# Side-chain requirements of a minibinder against a Streptomycetaceae archease domain

The target was an archease domain-containing protein from Streptomycetaceae. Its binding site comprised a helix bearing acidic and hydrophobic side chains, flanked by strands and loops.

Target sequence: MDGREPVAPRRPGARGHRTLPHTADLRVEAWAPTAGDCVAEAVRAMVESFADTSGAAPVGERTCPVAAGSGEDLLVTVLEEVVYRLDAHGEIPLDVEVDADVGTDTGTGASRAAGGGPGPLVRFRMADAGTAREVGAVPKAVSLHDLRLRHDPDGWACGVTLDV

Starting 83-residue minibinder: SKEELLEELREGKERAERGELDDREASIEIHEGLYEFIGYAAADLAEYAALFRRFLEARQDGDEEAWTQATVDALEFLIRNLQ

Predicted complex (target, then binder):
Amino acid sequence: MDGREPVAPRRPGARGHRTLPHTADLRVEAWAPTAGDCVAEAVRAMVESFADTSGAAPVGERTCPVAAGSGEDLLVTVLEEVVYRLDAHGEIPLDVEVDADVGTDTGTGASRAAGGGPGPLVRFRMADAGTAREVGAVPKAVSLHDLRLRHDPDGWACGVTLDV
Amino acid sequence: SKEELLEELREGKERAERGELDDREASIEIHEGLYEFIGYAAADLAEYAALFRRFLEARQDGDEEAWTQATVDALEFLIRNLQ
Repeated sequence: MDGREPVAPRRPGARGHRTLPHTADLRVEAWAPTAGDCVAEAVRAMVESFADTSGAAPVGERTCPVAAGSGEDLLVTVLEEVVYRLDAHGEIPLDVEVDADVGTDTGTGASRAAGGGPGPLVRFRMADAGTAREVGAVPKAVSLHDLRLRHDPDGWACGVTLDV
Repeated sequence: SKEELLEELREGKERAERGELDDREASIEIHEGLYEFIGYAAADLAEYAALFRRFLEARQDGDEEAWTQATVDALEFLIRNLQ
């Protein structure tokens, strides 16, 4: 929820209070010239929302097979991979490459129309999460509500909501 | 080894069937299962992706019976394709 109702003015010297709607959700929006770079920007936004990685200790590269029938499946699967790696292995990405020629082969040199392998590949350069400074709430899950990845005239754009 | 993976997958499936996994543990089983599986075998991962999407939808809806079944089905898919 990024729209906030303006507070109505009160006369000078008045007292008051209110409670405002608060969500445990975080909205990420990202854009880039390609779909894969757009997903990569969403990953960067997610990580930056909870961690300052300047000075974090690298632990290596990870290559993740991503089975995705659509760009939105790619987006959610990649972001869920980040949540999984943090939760299970204590790792966060310092860098991400998404090779996302959606609907074409990703890694065997097969034809433009068919994938022989598991689909798009994602490569992460990971750091030890314990060496990064926490700066926000850690995401627990990726919400499927209002999940978007689309091609606009100016490039690609995406939106995703994270449960924090 | 492949035999160790089969044992781990069967154990995870049995734990899921007994209701012993919460949704975070189930997600871990699904992810770890796939990572180890691709070292030993190939399969139509479109079906696995559909099972994972079912898991995610059910988790978001709070439908424990449904995401448990998706977990069981995902692990069974891997077991079948290793044998």

The binder's second and third helices faced the target's helical stretch from Asp73 to His89 and its neighbouring segments, Cys64 to Gly69 and Lys140 to His145. All structures and outcomes were computed rather than measured, so every effect on binding is a prediction. Each design introduced one edit into the current lead, the best binder up to that point.

(1) The edit p.Arg59Tyr replaced an arginine in binder helix 3 that formed a salt bridge with target Glu80. The variant was predicted to perform far worse than the current lead. The tyrosine only grazed target Ala141 and Asp163, and binder Gln60 lost its hold on target His145. New contacts elsewhere apparently could not offset these changes and the missing charge pair.

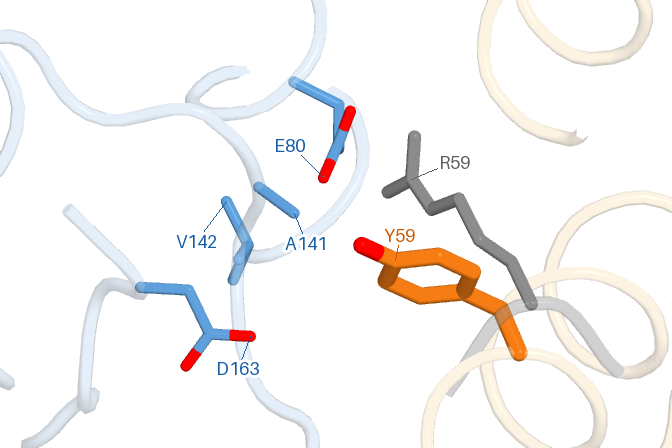
The p.Arg59Tyr edit, with the old side chain in gray, the new one in orange, and target Glu80, Ala141, Val142 and Asp163 in blue. Each close-up shows one of several predicted models, with close polar atoms joined by dashes; the discussion ignores those that don't recur across predictions.

(2) In helix 2, p.His31Phe replaced a histidine that rested against target Tyr84. This design was a better predicted binder and became the current lead. Phenylalanine kept that contact and also lay against target Glu80 and Glu81, suggesting that a larger, nonpolar ring covered the aliphatic parts of their side chains more effectively.

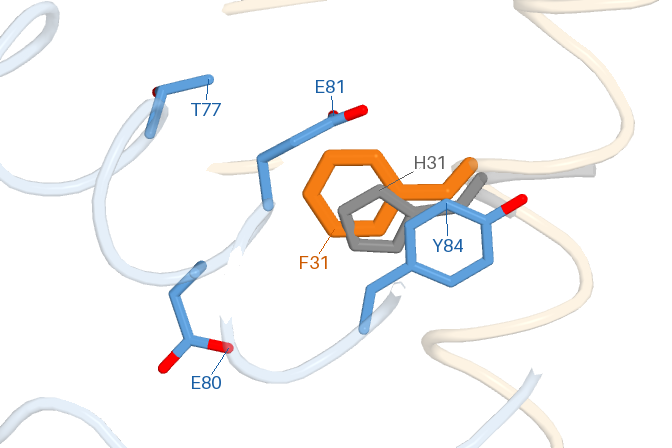
The p.His31Phe edit beside target Thr77, Glu80, Glu81 and Tyr84.

(3) The edit p.Glu32Asp shortened a helix 2 residue that hydrogen-bonded to target Tyr84 and His89 and packed against the former. Predicted binding was lower than for the current lead. Aspartate preserved the Tyr84 contacts but lost the bond to His89, probably because its carboxylate no longer reached far enough.

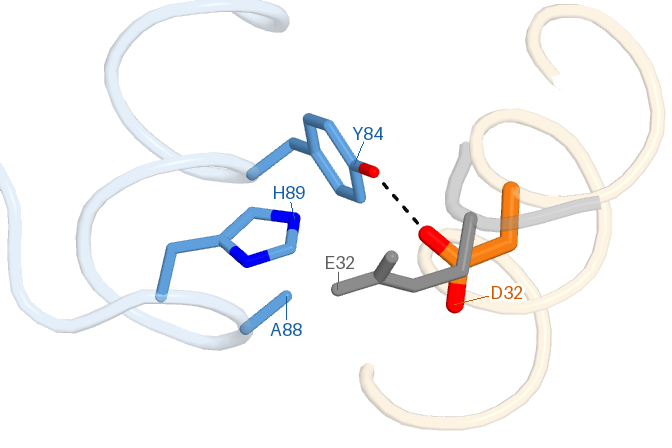
The p.Glu32Asp edit beside target Tyr84, Ala88 and His89.

(4) With p.Phe31Tyr, a hydroxyl was added to the ring lying against target Glu80, Glu81 and Tyr84. On this prediction, the edit would make binding much weaker. The ring lost contact with Glu80, as did binder Phe52, and binder Ile28 parted from target Ala88. The hydroxyl may have been hard to accommodate against the helix, disturbing the surrounding packing.

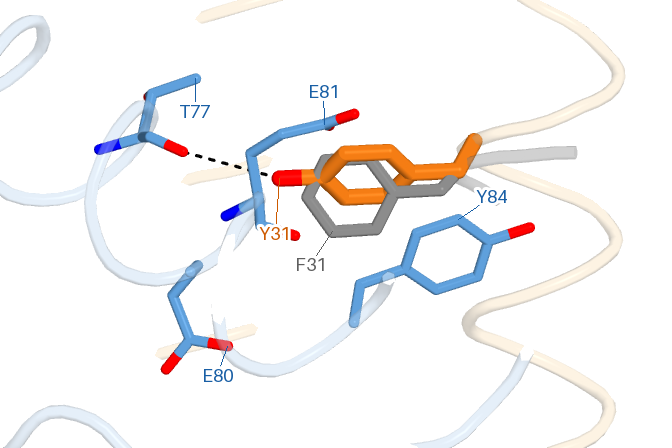
The p.Phe31Tyr edit with target Thr77, Glu80, Glu81 and Tyr84.

(5) The edit p.Ile28Lys replaced a helix 2 isoleucine seated against target Tyr84 and Ala88. Placed in the current lead, it seemed highly unfavorable to predicted binding. The complex could not be modelled reliably, so a penalty for putting a charge on this nonpolar patch remained a conjecture.

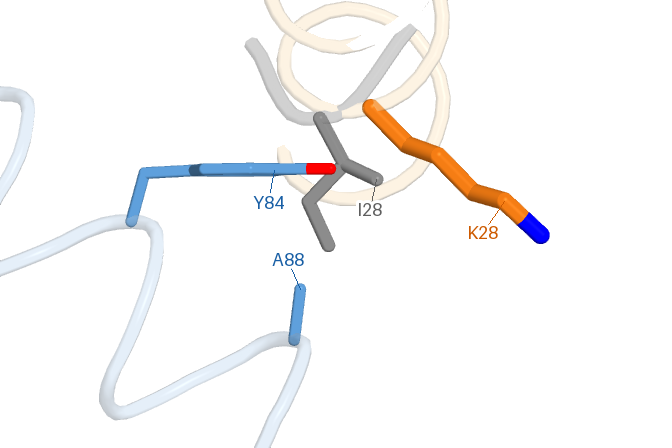
The p.Ile28Lys edit near target Tyr84 and Ala88.

(6) In helix 3, p.Ala49Ile enlarged an alanine that touched target Ala67. The variant performed far worse than the current lead in the prediction. Isoleucine still touched Ala67, so the contacts did not explain the result, although a branched side chain may have been too bulky for so close an approach.

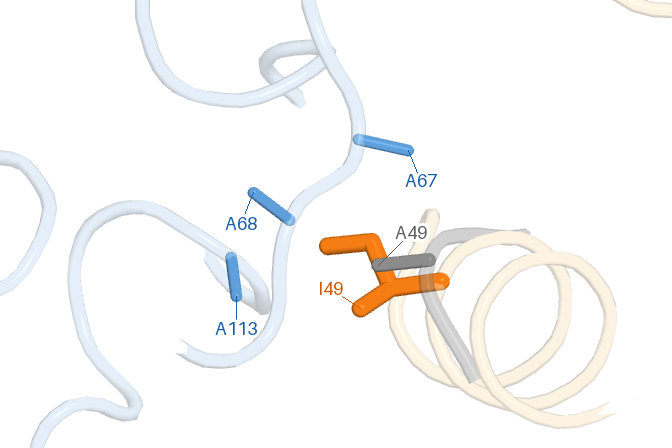
The p.Ala49Ile edit, with the old binder laid onto the new pose, near target Ala67, Ala68 and Ala113.

(7) The edit p.Asp44Gln altered a binder loop residue that had no persistent contact with the target. The design was predicted to be a much poorer binder than the current lead. No dependable binding geometry emerged, and the contacts offered no explanation. The aspartate possibly helped shape the loop leading into helix 3.

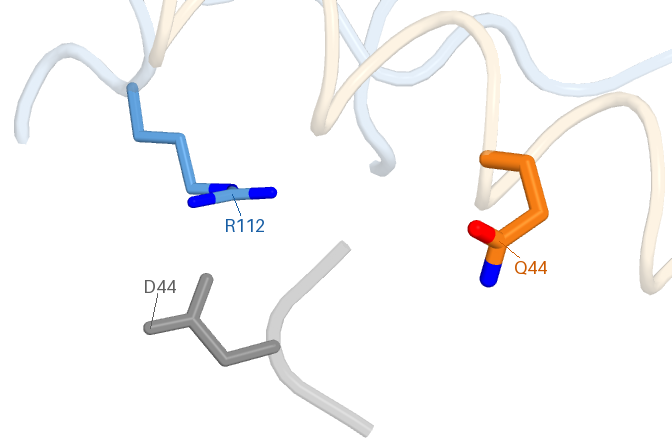
The p.Asp44Gln variant laid onto the earlier design's pose, with target Arg112.

(8) In helix 3, p.Leu45Gln replaced a leucine that lay against target Ala67. Computed binding was far lower with this edit. Glutamine merely brushed target Val66, Ala67, Pro118 and Gly119, and binder Phe52 lost contact with target Glu80. A polar amide was probably a poor match for this largely nonpolar surface.

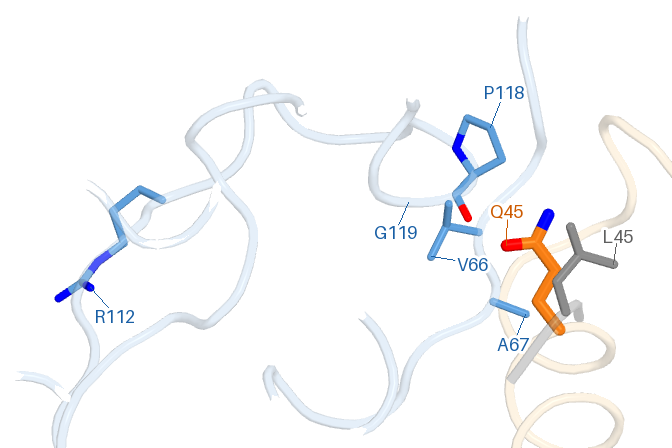
The p.Leu45Gln edit among target Val66, Ala67, Arg112, Pro118 and Gly119.

(9) The edit p.Leu34Tyr changed a helix 2 leucine that made no lasting target contact. According to the prediction, it would strengthen binding, and the design became the current lead. Tyrosine hydrogen-bonded to the backbone of target Pro65 and packed against Ala67, while binder Tyr35 gained packing against target Glu81. Its length and hydroxyl probably allowed an idle position to engage the target's strand.

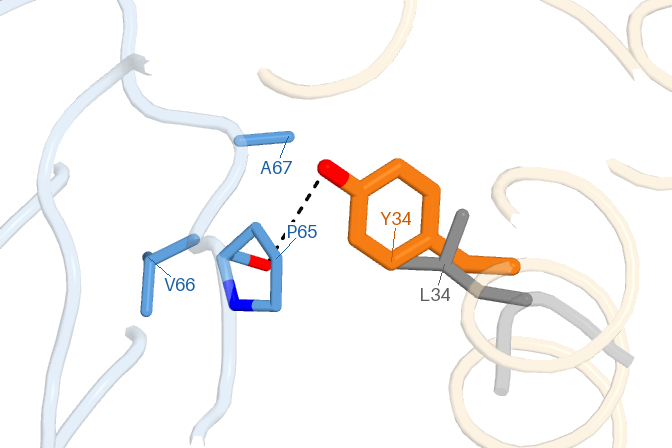
The p.Leu34Tyr edit beside target Pro65, Val66 and Ala67.

(10) In helix 3, p.Gln60Leu replaced a glutamine that hydrogen-bonded to target Ser143 and the backbone of Leu144, against which it also packed. The edit appeared unfavorable to modelled binding. Leucine retained the packing but could form neither bond. That loss probably outweighed a new hydrogen bond from binder Arg59 to the backbone of target Val142.

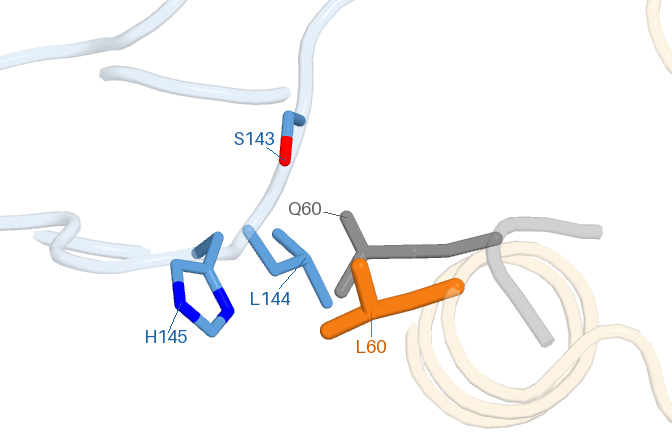
The p.Gln60Leu edit with target Ser143, Leu144 and His145.

(11) The edit p.Tyr35Phe removed the hydroxyl from a helix 2 tyrosine that contacted target Cys64, Glu81 and Tyr84 and hydrogen-bonded to Glu81. The variant was expected to perform far worse than the current lead. It could not be placed on the target with confidence, but since only the hydroxyl differed, the bond to Glu81 was probably important.

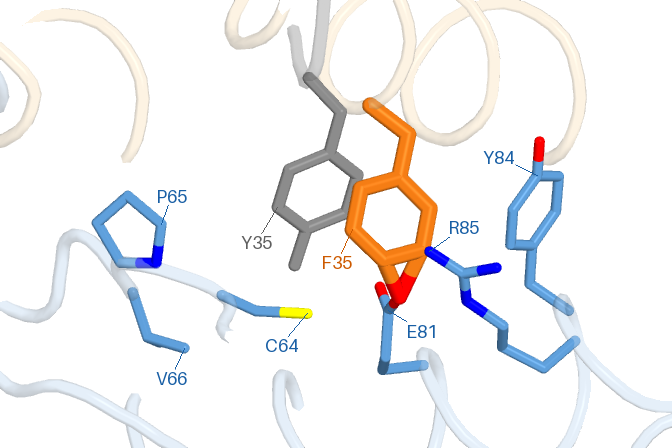
The p.Tyr35Phe edit among target Cys64, Pro65, Val66, Glu81, Tyr84 and Arg85.

(12) In helix 2, p.Ser27Arg replaced a serine that scarcely reached target Glu80. The variant was computed to be a better binder and was carried forward as the current lead. Arginine formed salt bridges with target Glu80 and Asp87, lay along Val83 and Tyr84, and hydrogen-bonded to the Lys140 backbone. Its aliphatic stem and charged tip apparently suited a hydrophobic patch bordered by acids.

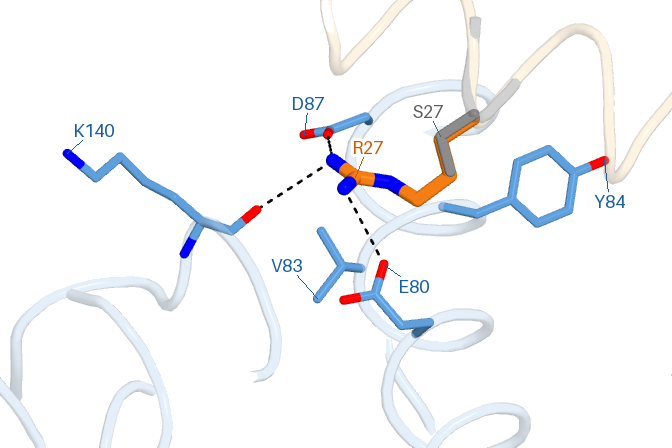
The p.Ser27Arg edit with target Glu80, Val83, Tyr84, Asp87 and Lys140.

(13) The edit p.Arg27Trp exchanged that arginine, which bridged target Glu80 and Asp87, for a large aromatic residue. Predicted binding was much lower than for the current lead. No trustworthy arrangement of the complex was obtained, but the result suggested that the position rewarded charge and flexibility rather than size alone.

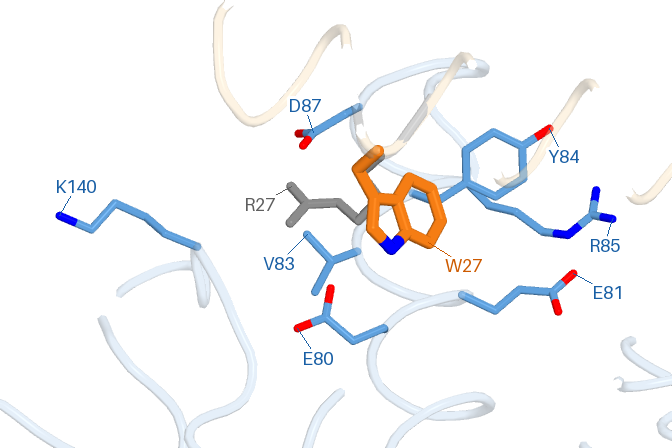
The p.Arg27Trp variant laid onto the earlier design's pose, with target residues including Glu80, Val83, Tyr84, Asp87 and Lys140.

(14) With p.Glu32Leu, a nonpolar residue replaced the helix 2 glutamate that hydrogen-bonded to target Tyr84 and His89. On this prediction, binding would be far weaker. Leucine made only glancing contact with Tyr84, and binder Arg27 and Ile28 also lost packing against the target helix. Together with design 3, this implied a need for both a hydrogen-bonding group and sufficient reach.

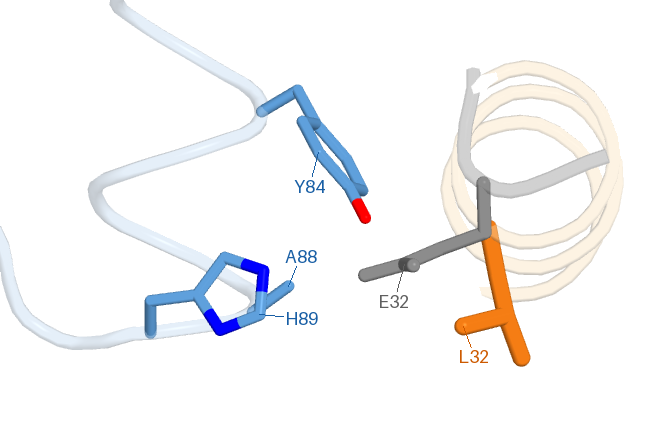
The p.Glu32Leu edit near target Tyr84, Ala88 and His89.

(15) In helix 3, p.Phe52Trp enlarged a ring that rested on target Thr77 and Glu80. The edit seemed largely inconsequential for predicted binding, and the current lead was retained. Tryptophan kept both contacts and added a hydrogen bond to Thr77, while binder Ile28 lost contact with target Tyr84. The gain and loss may have cancelled.

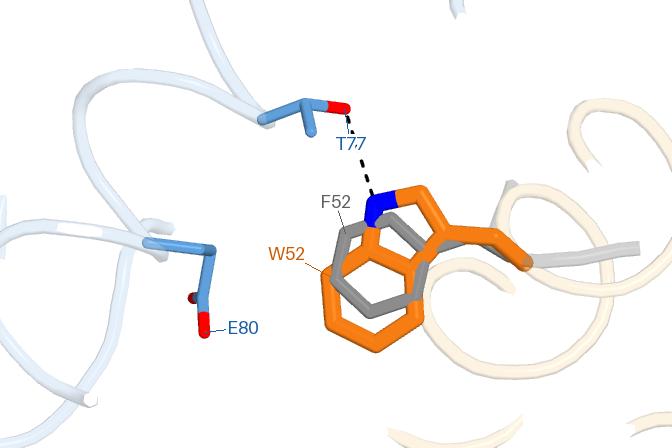
The p.Phe52Trp edit beside target Thr77 and Glu80.

The best design overall was design 12, which combined p.His31Phe, p.Leu34Tyr and p.Ser27Arg. It was predicted to bind far better than the starting minibinder, and its interface was modelled with confidence.

Final sequence: SKEELLEELREGKERAERGELDDREARIEIFEGYYEFIGYAAADLAEYAALFRRFLEARQDGDEEAWTQATVDALEFLIRNLQ

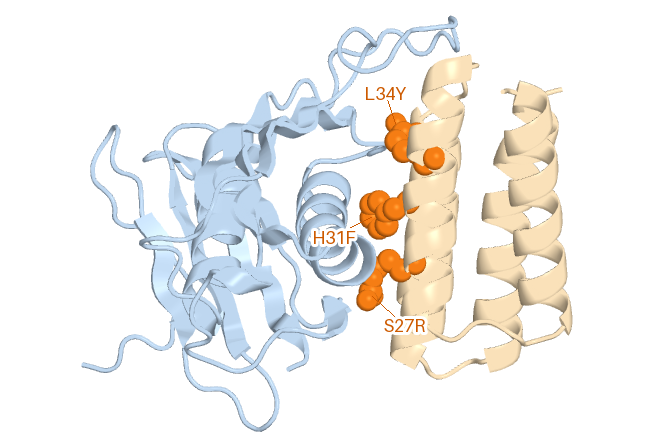
The whole final complex, with the target in pale blue, the binder in pale orange, and side chains that differ from the start as orange spheres.

Overall, the predictions favored a binder that covered the target helix around Tyr84 while pairing with its acids. In the final model, binder Arg27 and Arg59 met target Glu80, binder Arg24 and Arg27 met target Asp87, and binder Arg53 met target Asp73, although positions 24 and 53 were never varied. Packing was best served by nonpolar binder residues at 28, 31 and 45, a small one at 49, and either phenylalanine or tryptophan at 52. Around this core, the predictions favored hydrogen-bonding side chains of adequate length, namely binder Glu32, Tyr34, Tyr35 and Gln60. They disfavored replacing Arg27 or Arg59 with aromatics, adding polarity at 28, 31 or 45, enlarging Ala49, shortening Glu32, and removing hydrogen-bonding groups at 32, 35 or 60. They also favored keeping Asp44 in the binder loop, despite its lack of a stable target contact.